# Mutations in a nanobody against a Clostridium ATP cone protein

A phenylalanine projecting from a helix marks the site addressed here on an ATP cone domain-containing protein from Clostridium. Leucines and isoleucines extend the hydrophobic surface, and acidic residues and arginines border it. All structures and effects on binding are computed, not measured.

Target sequence: MKIIKRDGKIVNFEENKIHQSILSAAKDANFSLTESDLSILTSSVKDGINFICNESRIPSSLEVRLLVFETLIDNGFKKVAAAYIDVR

Starting nanobody: QVQLVESGGGLVQAGGSLRLSCAASGSISSSPILGWYRQAPGKQRELVAAIFRDGYIEYADSVKGRFTISRDNAKNTVYLQMNSLKPGDTAVYYCNLFRLAGGIWSSYWGQGTQVTVSS

Co-folded model of the target and the binder:
Amino acid sequence: MKIIKRDGKIVNFEENKIHQSILSAAKDANFSLTESDLSILTSSVKDGINFICNESRIPSSLEVRLLVFETLIDNGFKKVAAAYIDVR
Amino acid sequence: QVQLVESGGGLVQAGGSLRLSCAASGSISSSPILGWYRQAPGKQRELVAAIFRDGYIEYADSVKGRFTISRDNAKNTVYLQMNSLKPGDTAVYYCNLFRLAGGIWSSYWGQGTQVTVSS
Repeated sequence: MKIIKRDGKIVNFEENKIHQSILSAAKDANFSLTESDLSILTSSVKDGINFICNESRIPSSLEVRLLVFETLIDNGFKKVAAAYIDVR
Repeated sequence: QVQLVESGGGLVQAGGSLRLSCAASGSISSSPILGWYRQAPGKQRELVAAIFRDGYIEYADSVKGRFTISRDNAKNTVYLQMNSLKPGDTAVYYCNLFRLAGGIWSSYWGQGTQVTVSS
């Protein structure tokens, strides 16, 4: 899919990057997520992207950050969420 | 159900300031993601600023240092203070609320308020 970066450039974005970003944040927080947790979290973020964009517009990297953060918080992964939001 | 009503838009000269307000009606029991979007003619709607229930704030690079988002939970109101306005800030500004609960996403949008920045 495509994504709008902070500088306004439109680039290709692999959805697997969502999974990788969550895993990286978990490692930064010294927190072990199961593969089942990672799958559920990634799926919820993808659902959020489809919800806000409705396939009619290109999501921004800022919007993806909001969706990841809210997903982590809603699923009880507060330490991972804090580590995630600290990364630019 | 939550209804969002924006106000504070108008015509202003470049370099000027405006303060947008977004009044929420209905029940807001938790502090979901609250944001301001804008849409210029011929462009898609873009996120300008967001404030989380935990106090984290995000800005688009194009407005960082000029715009400030804030919230007053007692008044169920979100604000966008816009300083050093440029003609490129001309758009309809929308207040927005996103919520994830029980695995289900929902959102609420205001009707929008026009901001026009003249050179």

Numbering runs sequentially along each chain, not by an antibody scheme. In the starting model, Phe98, Trp105 and Ser107 of the binder's CDR3 loop gather around target Phe51, while CDR1, CDR2 and framework residues cover target Leu66. Each variant is made from the parent, the best design so far, which is initially the starting nanobody.

## I33F, E58Q and L100N

The I33F, E58Q, L100N variant is a poorer predicted binder than the parent and is dropped. In CDR2, Glu58 forms salt bridges with target Arg6, Arg65 and Arg88, whereas neutral Gln58 hydrogen-bonds only to Arg65. In CDR1, Phe33 keeps target Leu66 but loses Glu70. In CDR3, Asn100 gives up leucine's contacts with target Glu70 and Thr71 and only grazes Asp74. Lost charge pairing and lost packing may both contribute.

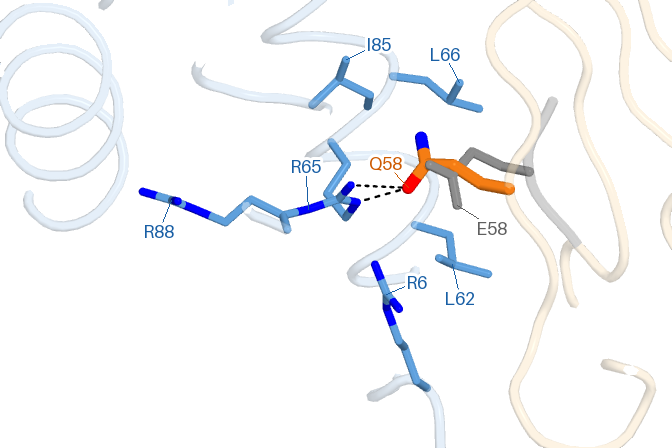
E58Q is shown near target Arg6, Arg65 and Arg88, with the old side chain gray, the new one orange and target residues blue. Here and below, any dashes link polar atoms that lie close in one sampled model; the description keeps to bonds found in a majority of the models.

## I33T

I33T is predicted to be harmless but brings no clear gain, so the parent stays. Threonine keeps the contact with target Leu66 and replaces packing against Glu70 with a hydrogen bond, apparently an even trade. Binder Leu47 loses its contact with target Leu66, which suggests that this contact is dispensable.

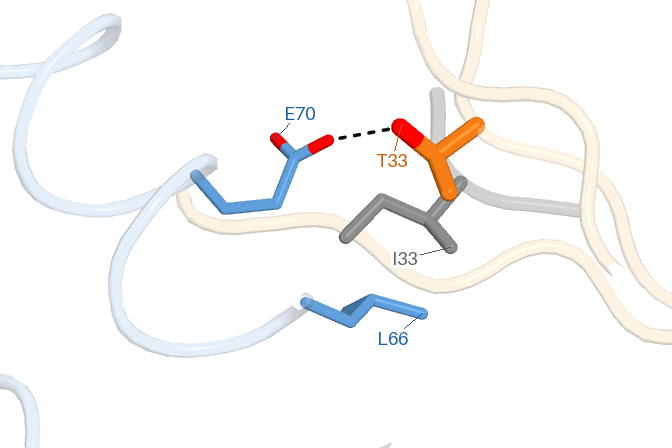
I33T is shown with target Leu66 and Glu70.

## E58Q, F98Y and L100F

Together, E58Q, F98Y and L100F are expected to reduce affinity greatly and are discarded. Gln58 again trades its salt bridges for a hydrogen bond to target Arg65. In CDR3, Tyr98 stays against target Phe51 but leaves Ile52, and hydrogen-bonds to Arg57 and Glu63. The bulkier Phe100 reaches target Ser44 in place of Glu70. The new hydrogen bonds seem unable to offset the losses.

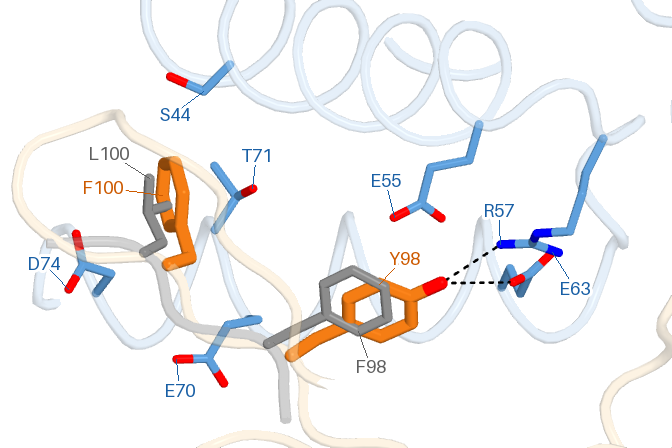
L100F and F98Y are shown with target Ser44, Arg57, Glu63, Thr71 and Asp74.

## S106T

The predicted effect of S106T is neutral, and the parent is retained. Serine and threonine at this CDR3 position both just brush target Phe51, so the added methyl group probably has little to act on.

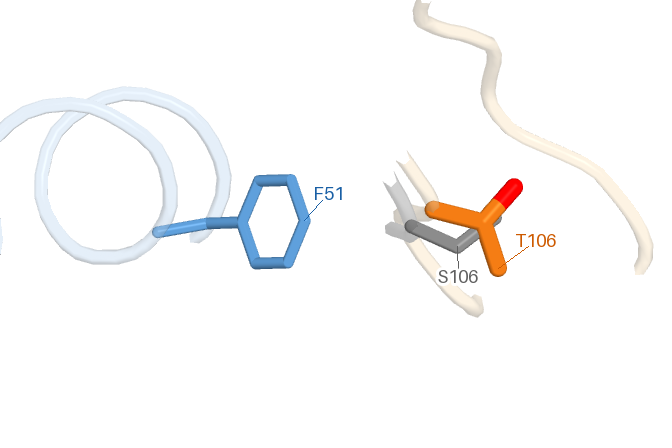
S106T is shown beside target Phe51.

## Y56H

With Y56H, the design is about as likely to bind as the parent, by the model, and the mutation is not adopted. Tyr56 in CDR2 lies against target Phe69 and Ile85, while the smaller histidine reaches only Ile85. Binder Phe52 gains contact with target Arg65, which may compensate.

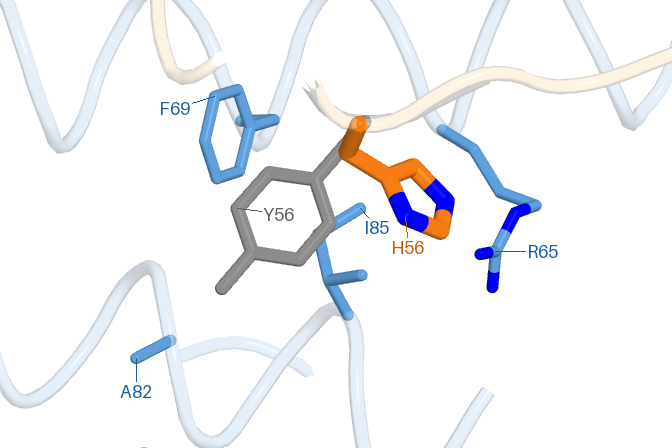
Y56H is shown with target Arg65, Phe69 and Ile85.

## E58I, F98W and W105F

The combination of E58I, F98W and W105F is predicted to be very harmful and is rejected. The binder cannot be placed reliably, so only the parent's contacts offer clues. There, Trp105 hydrogen-bonds to the backbone of target Ser44 and nestles among Asp47, Gly48, Phe51, Leu67 and Glu70. Phenylalanine lacks that hydrogen-bond donor, binder Ile58 cannot form salt bridges, and Trp98 may crowd target Phe51.

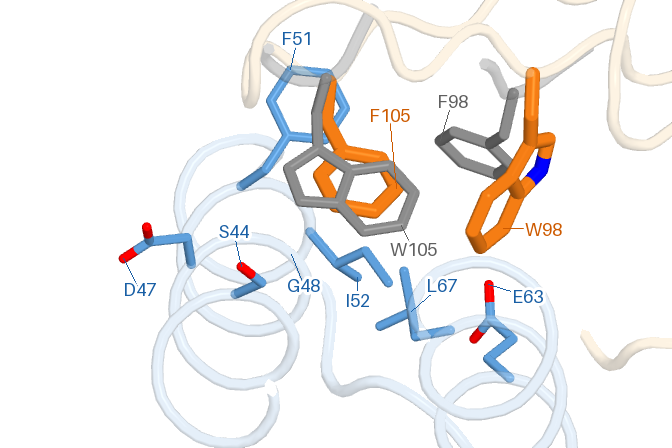
W105F and F98W are shown with target Ser44, Gly48, Phe51, Ile52 and Leu67.

## A50Q, R53K and G103N

A50Q, R53K and G103N give a much poorer predicted binder, which is not kept. No dependable complex emerges to explain why. In the parent's CDR2, Ala50 sits against target Leu66, where glutamine may not fit. Binder Arg53 pairs with target Glu70 and touches Ile73, an arrangement that lysine may not reproduce despite its charge. Gly103 in CDR3 only skims target Asp74.

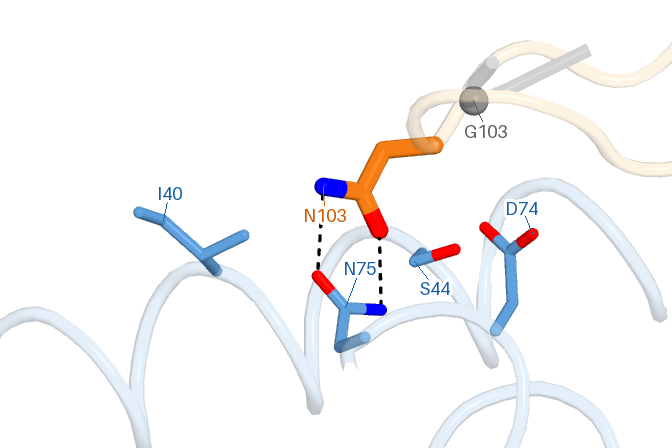
G103N is shown with target Ile40, Ser44, Asp74 and Asn75.

## I33R, R53V and W105I

The predicted effect of I33R, R53V and W105I is strongly negative, and the parent stands. The binding geometry is uncertain, but each mutation could do damage. Arg33 brings a charge to a position that met target Leu66, Val53 cannot form the salt bridge to target Glu70, and Ile105 lacks tryptophan's broad ring and hydrogen-bond donor.

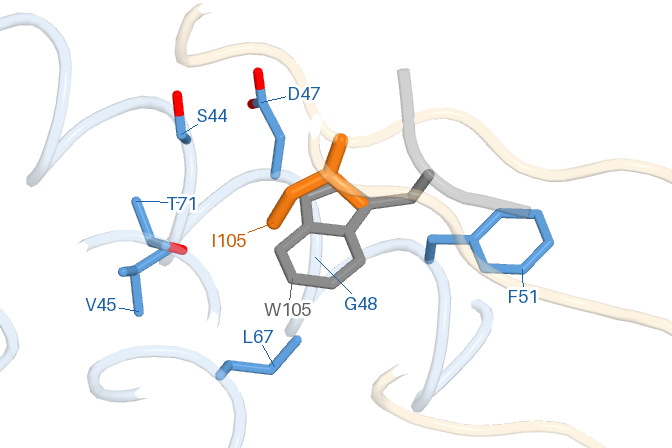
W105I is shown with target Ser44, Asp47, Gly48, Phe51 and Leu67.

## A50G, Y59K and S107E

A50G, Y59K and S107E are jointly expected to reduce affinity and are set aside. Gly50 loses alanine's contact with target Leu66, while Lys59 in CDR2, like the tyrosine, only grazes target Arg6 and Leu62. Glu107 keeps target Phe51 and gains a salt bridge to Arg57, but lies near the like-charged Glu55. Framework Gln44 also loses target Arg57 and the Ile58 backbone. Repulsion and lost contacts plausibly outweigh the new pairing.

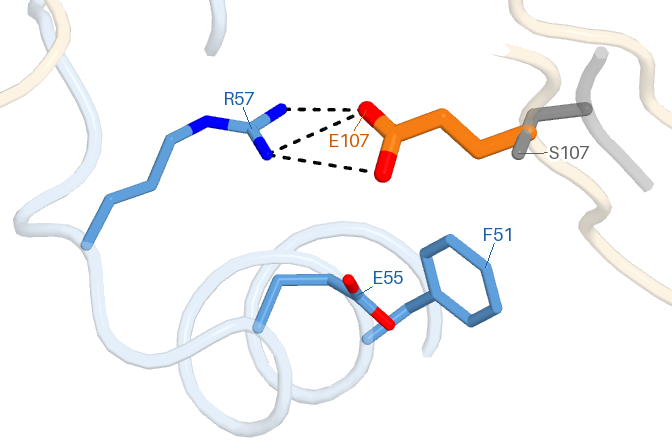
S107E is shown with target Phe51, Glu55 and Arg57.

## Y56D, L100I and S107H

The variant carrying Y56D, L100I and S107H is less likely to bind, by the model, and is dropped. Asp56 loses target Phe69, and the differently branched Ile100 loses target Thr71. His107 adds a hydrogen bond to target Glu55, and framework Asp61 gains a backbone hydrogen bond with target Arg6. These polar gains appear not to repay the reduced packing.

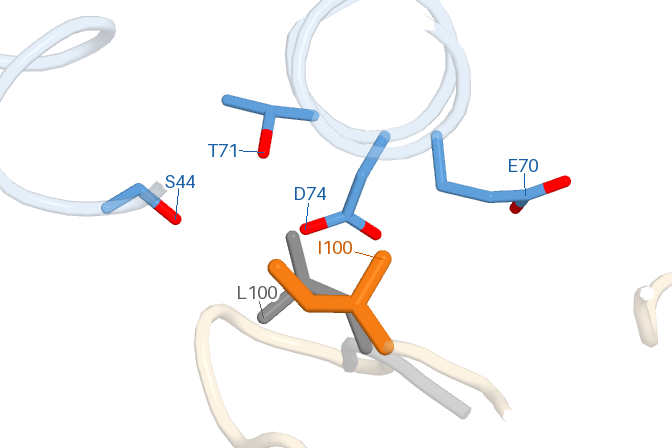
L100I is shown with target Glu70, Thr71 and Asp74.

## A50N, Y56I and L100N

As a set, A50N, Y56I and L100N are predicted to be severely harmful and are not carried forward. The model finds no trustworthy bound arrangement. Polar asparagines replace nonpolar side chains that met target Leu66 and Thr71, and the binder ring beside target Phe69 is removed, so lost hydrophobic contact is a possible cause.

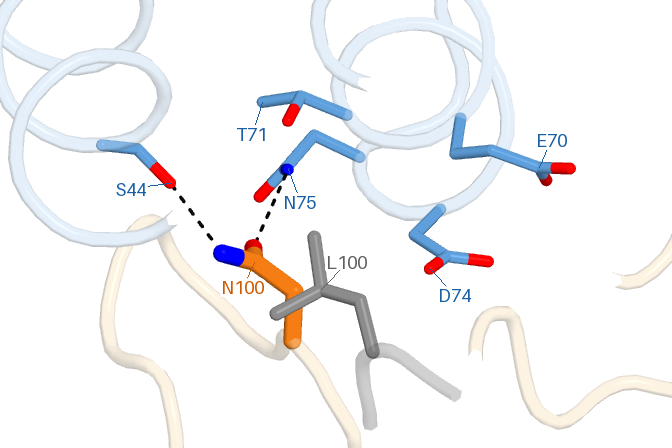
L100N is shown with target Glu70, Thr71, Asp74 and Asn75.

## F98Y, G103A and S106R

F98Y, G103A and S106R have a negative predicted effect, leaving the parent in place. Tyr98 keeps target Phe51 and Ile52 and hydrogen-bonds to Arg57. Ala103 loses glycine's faint contact with target Asp74, and Arg106 remains at the margin of target Phe51. These modest contact changes do not explain the result.

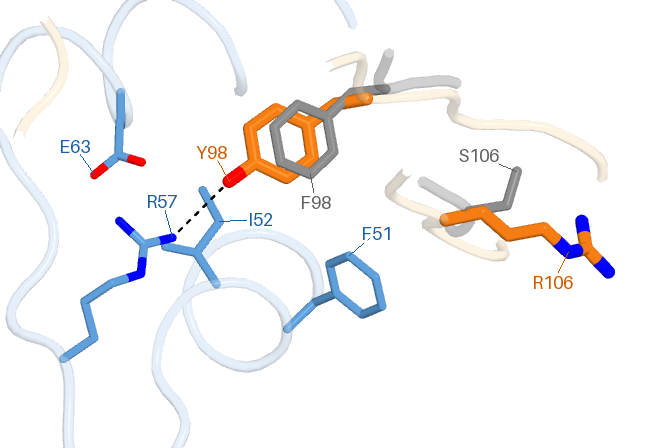
F98Y and S106R are shown with target Phe51, Ile52, Arg57 and Glu63.

## Y56G, F98Y and L100Y

The Y56G, F98Y, L100Y variant is a far poorer predicted binder and is discarded. Gly56 loses target Phe69 and Ile85, and binder Ala50 parts from target Leu66. Tyr98 exchanges target Ile52 for hydrogen bonds to Arg57 and Glu63, while Tyr100 exchanges target Glu70 for a hydrogen bond to Ser44. Added hydrogen bonds again seem a weak substitute for packing.

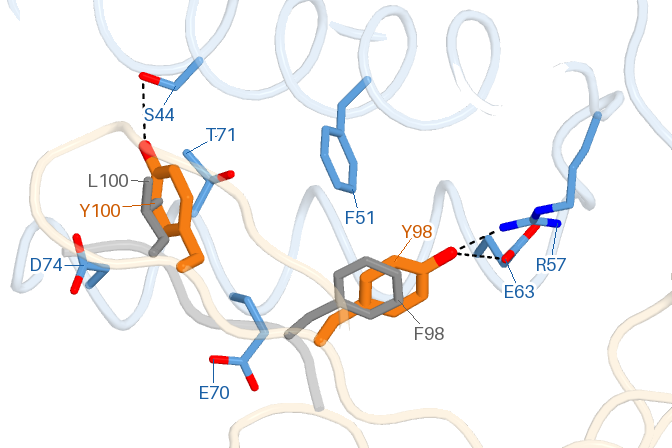
L100Y and F98Y are shown with target Ser44, Phe51, Arg57, Glu63 and Thr71.

## I33L, F98M and W105S

I33L, F98M and W105S are expected to reduce affinity sharply and are rejected. No reliable placement is found. Leu33 and Met98 remain hydrophobic, but Ser105 would leave most of tryptophan's space beside target Gly48, Phe51 and Leu67 empty. That is a likely cause, although the variant does not isolate it.

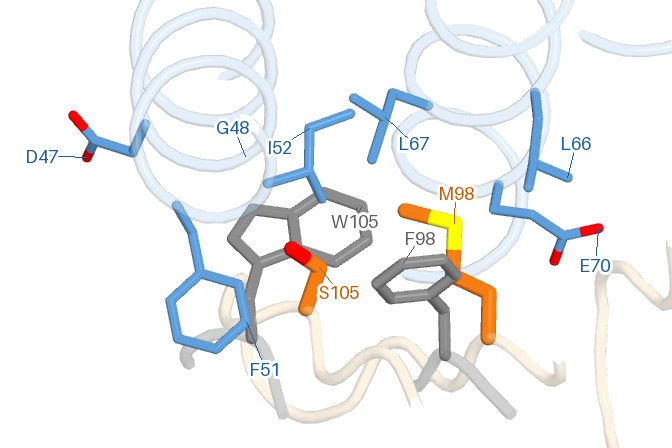
W105S and F98M are shown with target Gly48, Phe51, Ile52 and Leu67.

## P32G

P32G yields a better predicted binder, which becomes the parent. Pro32 in CDR1 has no stable contact, whereas the Gly32 backbone hydrogen-bonds to target Glu70. Replacing proline frees a backbone NH and loosens the loop, which probably allows this bond. Binder Phe52 gains contact with target Glu70, and binder Tyr56 hydrogen-bonds to target Arg65. Binder Glu58 now touches target Leu66 but loses its salt bridge to Arg6, so that pairing appears expendable.

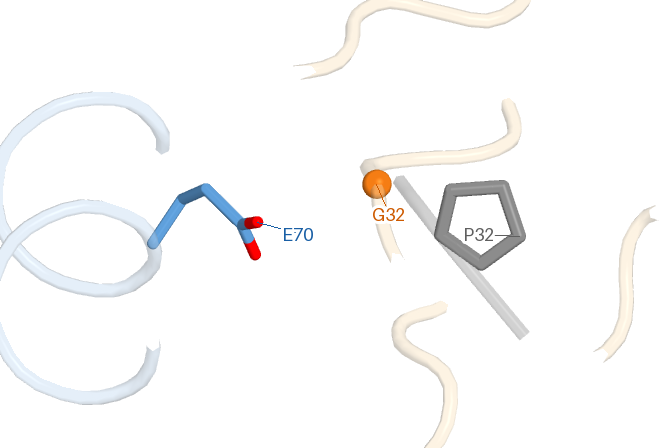
P32G is shown with target Glu70.

## F98R, A101R and G102R

Added to the P32G parent, F98R, A101R and G102R are expected to enhance affinity and are kept. Phe98 contacts target Phe51, Ile52 and Leu67 in this parent. Arg98 retains only Ile52 of these but forms a salt bridge with target Glu55, despite the nearby positive Arg57. Framework Trp109 also gains contact with Glu55. In CDR3, Arg101 and Arg102 lightly touch target Asp74, where their predecessors made no lasting contact. Positive charge plausibly suits these acidic borders, but no single mutation can be credited.

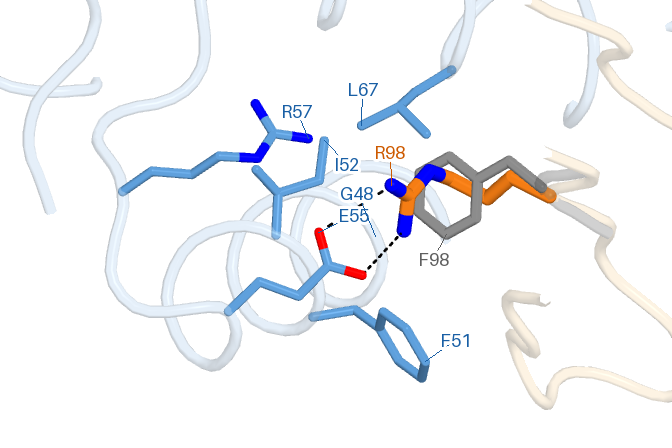
F98R is shown with target Phe51, Ile52, Glu55 and Arg57.

## The design with P32G, F98R, A101R and G102R

The best design overall carries P32G, F98R, A101R and G102R. It is a far better predicted binder than the starting nanobody, and its interface is modelled with confidence.

Final sequence: QVQLVESGGGLVQAGGSLRLSCAASGSISSSGILGWYRQAPGKQRELVAAIFRDGYIEYADSVKGRFTISRDNAKNTVYLQMNSLKPGDTAVYYCNLRRLRRGIWSSYWGQGTQVTVSS

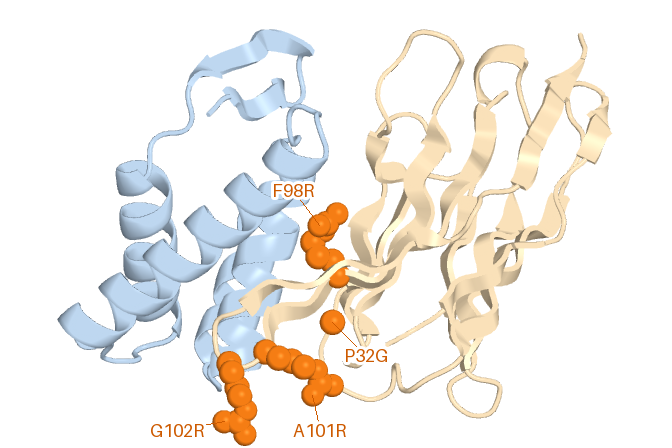
The whole final complex is shown with the target pale blue, the binder pale orange and side chains that differ from the start as orange spheres.

## What the predictions favor

The predictions favor a hydrophobic center with matched charges around it. Binder Trp105 supplies a large ring against target Gly48, Phe51 and Leu67 and a hydrogen bond to the Ser44 backbone. Binder Ile33, Ala50 and Phe52 cover target Leu66, binder Tyr56 meets target Phe69 and Ile85, and binder Leu100 meets target Thr71 and Asp74. Threonine is tolerated at binder positions 33 and 106, and histidine at 56.

Around this center, the model prefers glycine at binder position 32, offering its backbone to target Glu70, the only gain traced to a single mutation. It also favors an acid at binder position 58 facing target Arg65 and Arg88 and, as a group, arginines at 98, 101 and 102 facing target Glu55 and Asp74.

The binder changes to avoid are shrinking Trp105, neutralizing Glu58, replacing Ala50, Arg53 or Leu100, removing the ring at 56, and placing tyrosine at 98 or an acid at 107. Each appears only alongside other mutations in poorer predicted binders, so its individual cost remains an inference.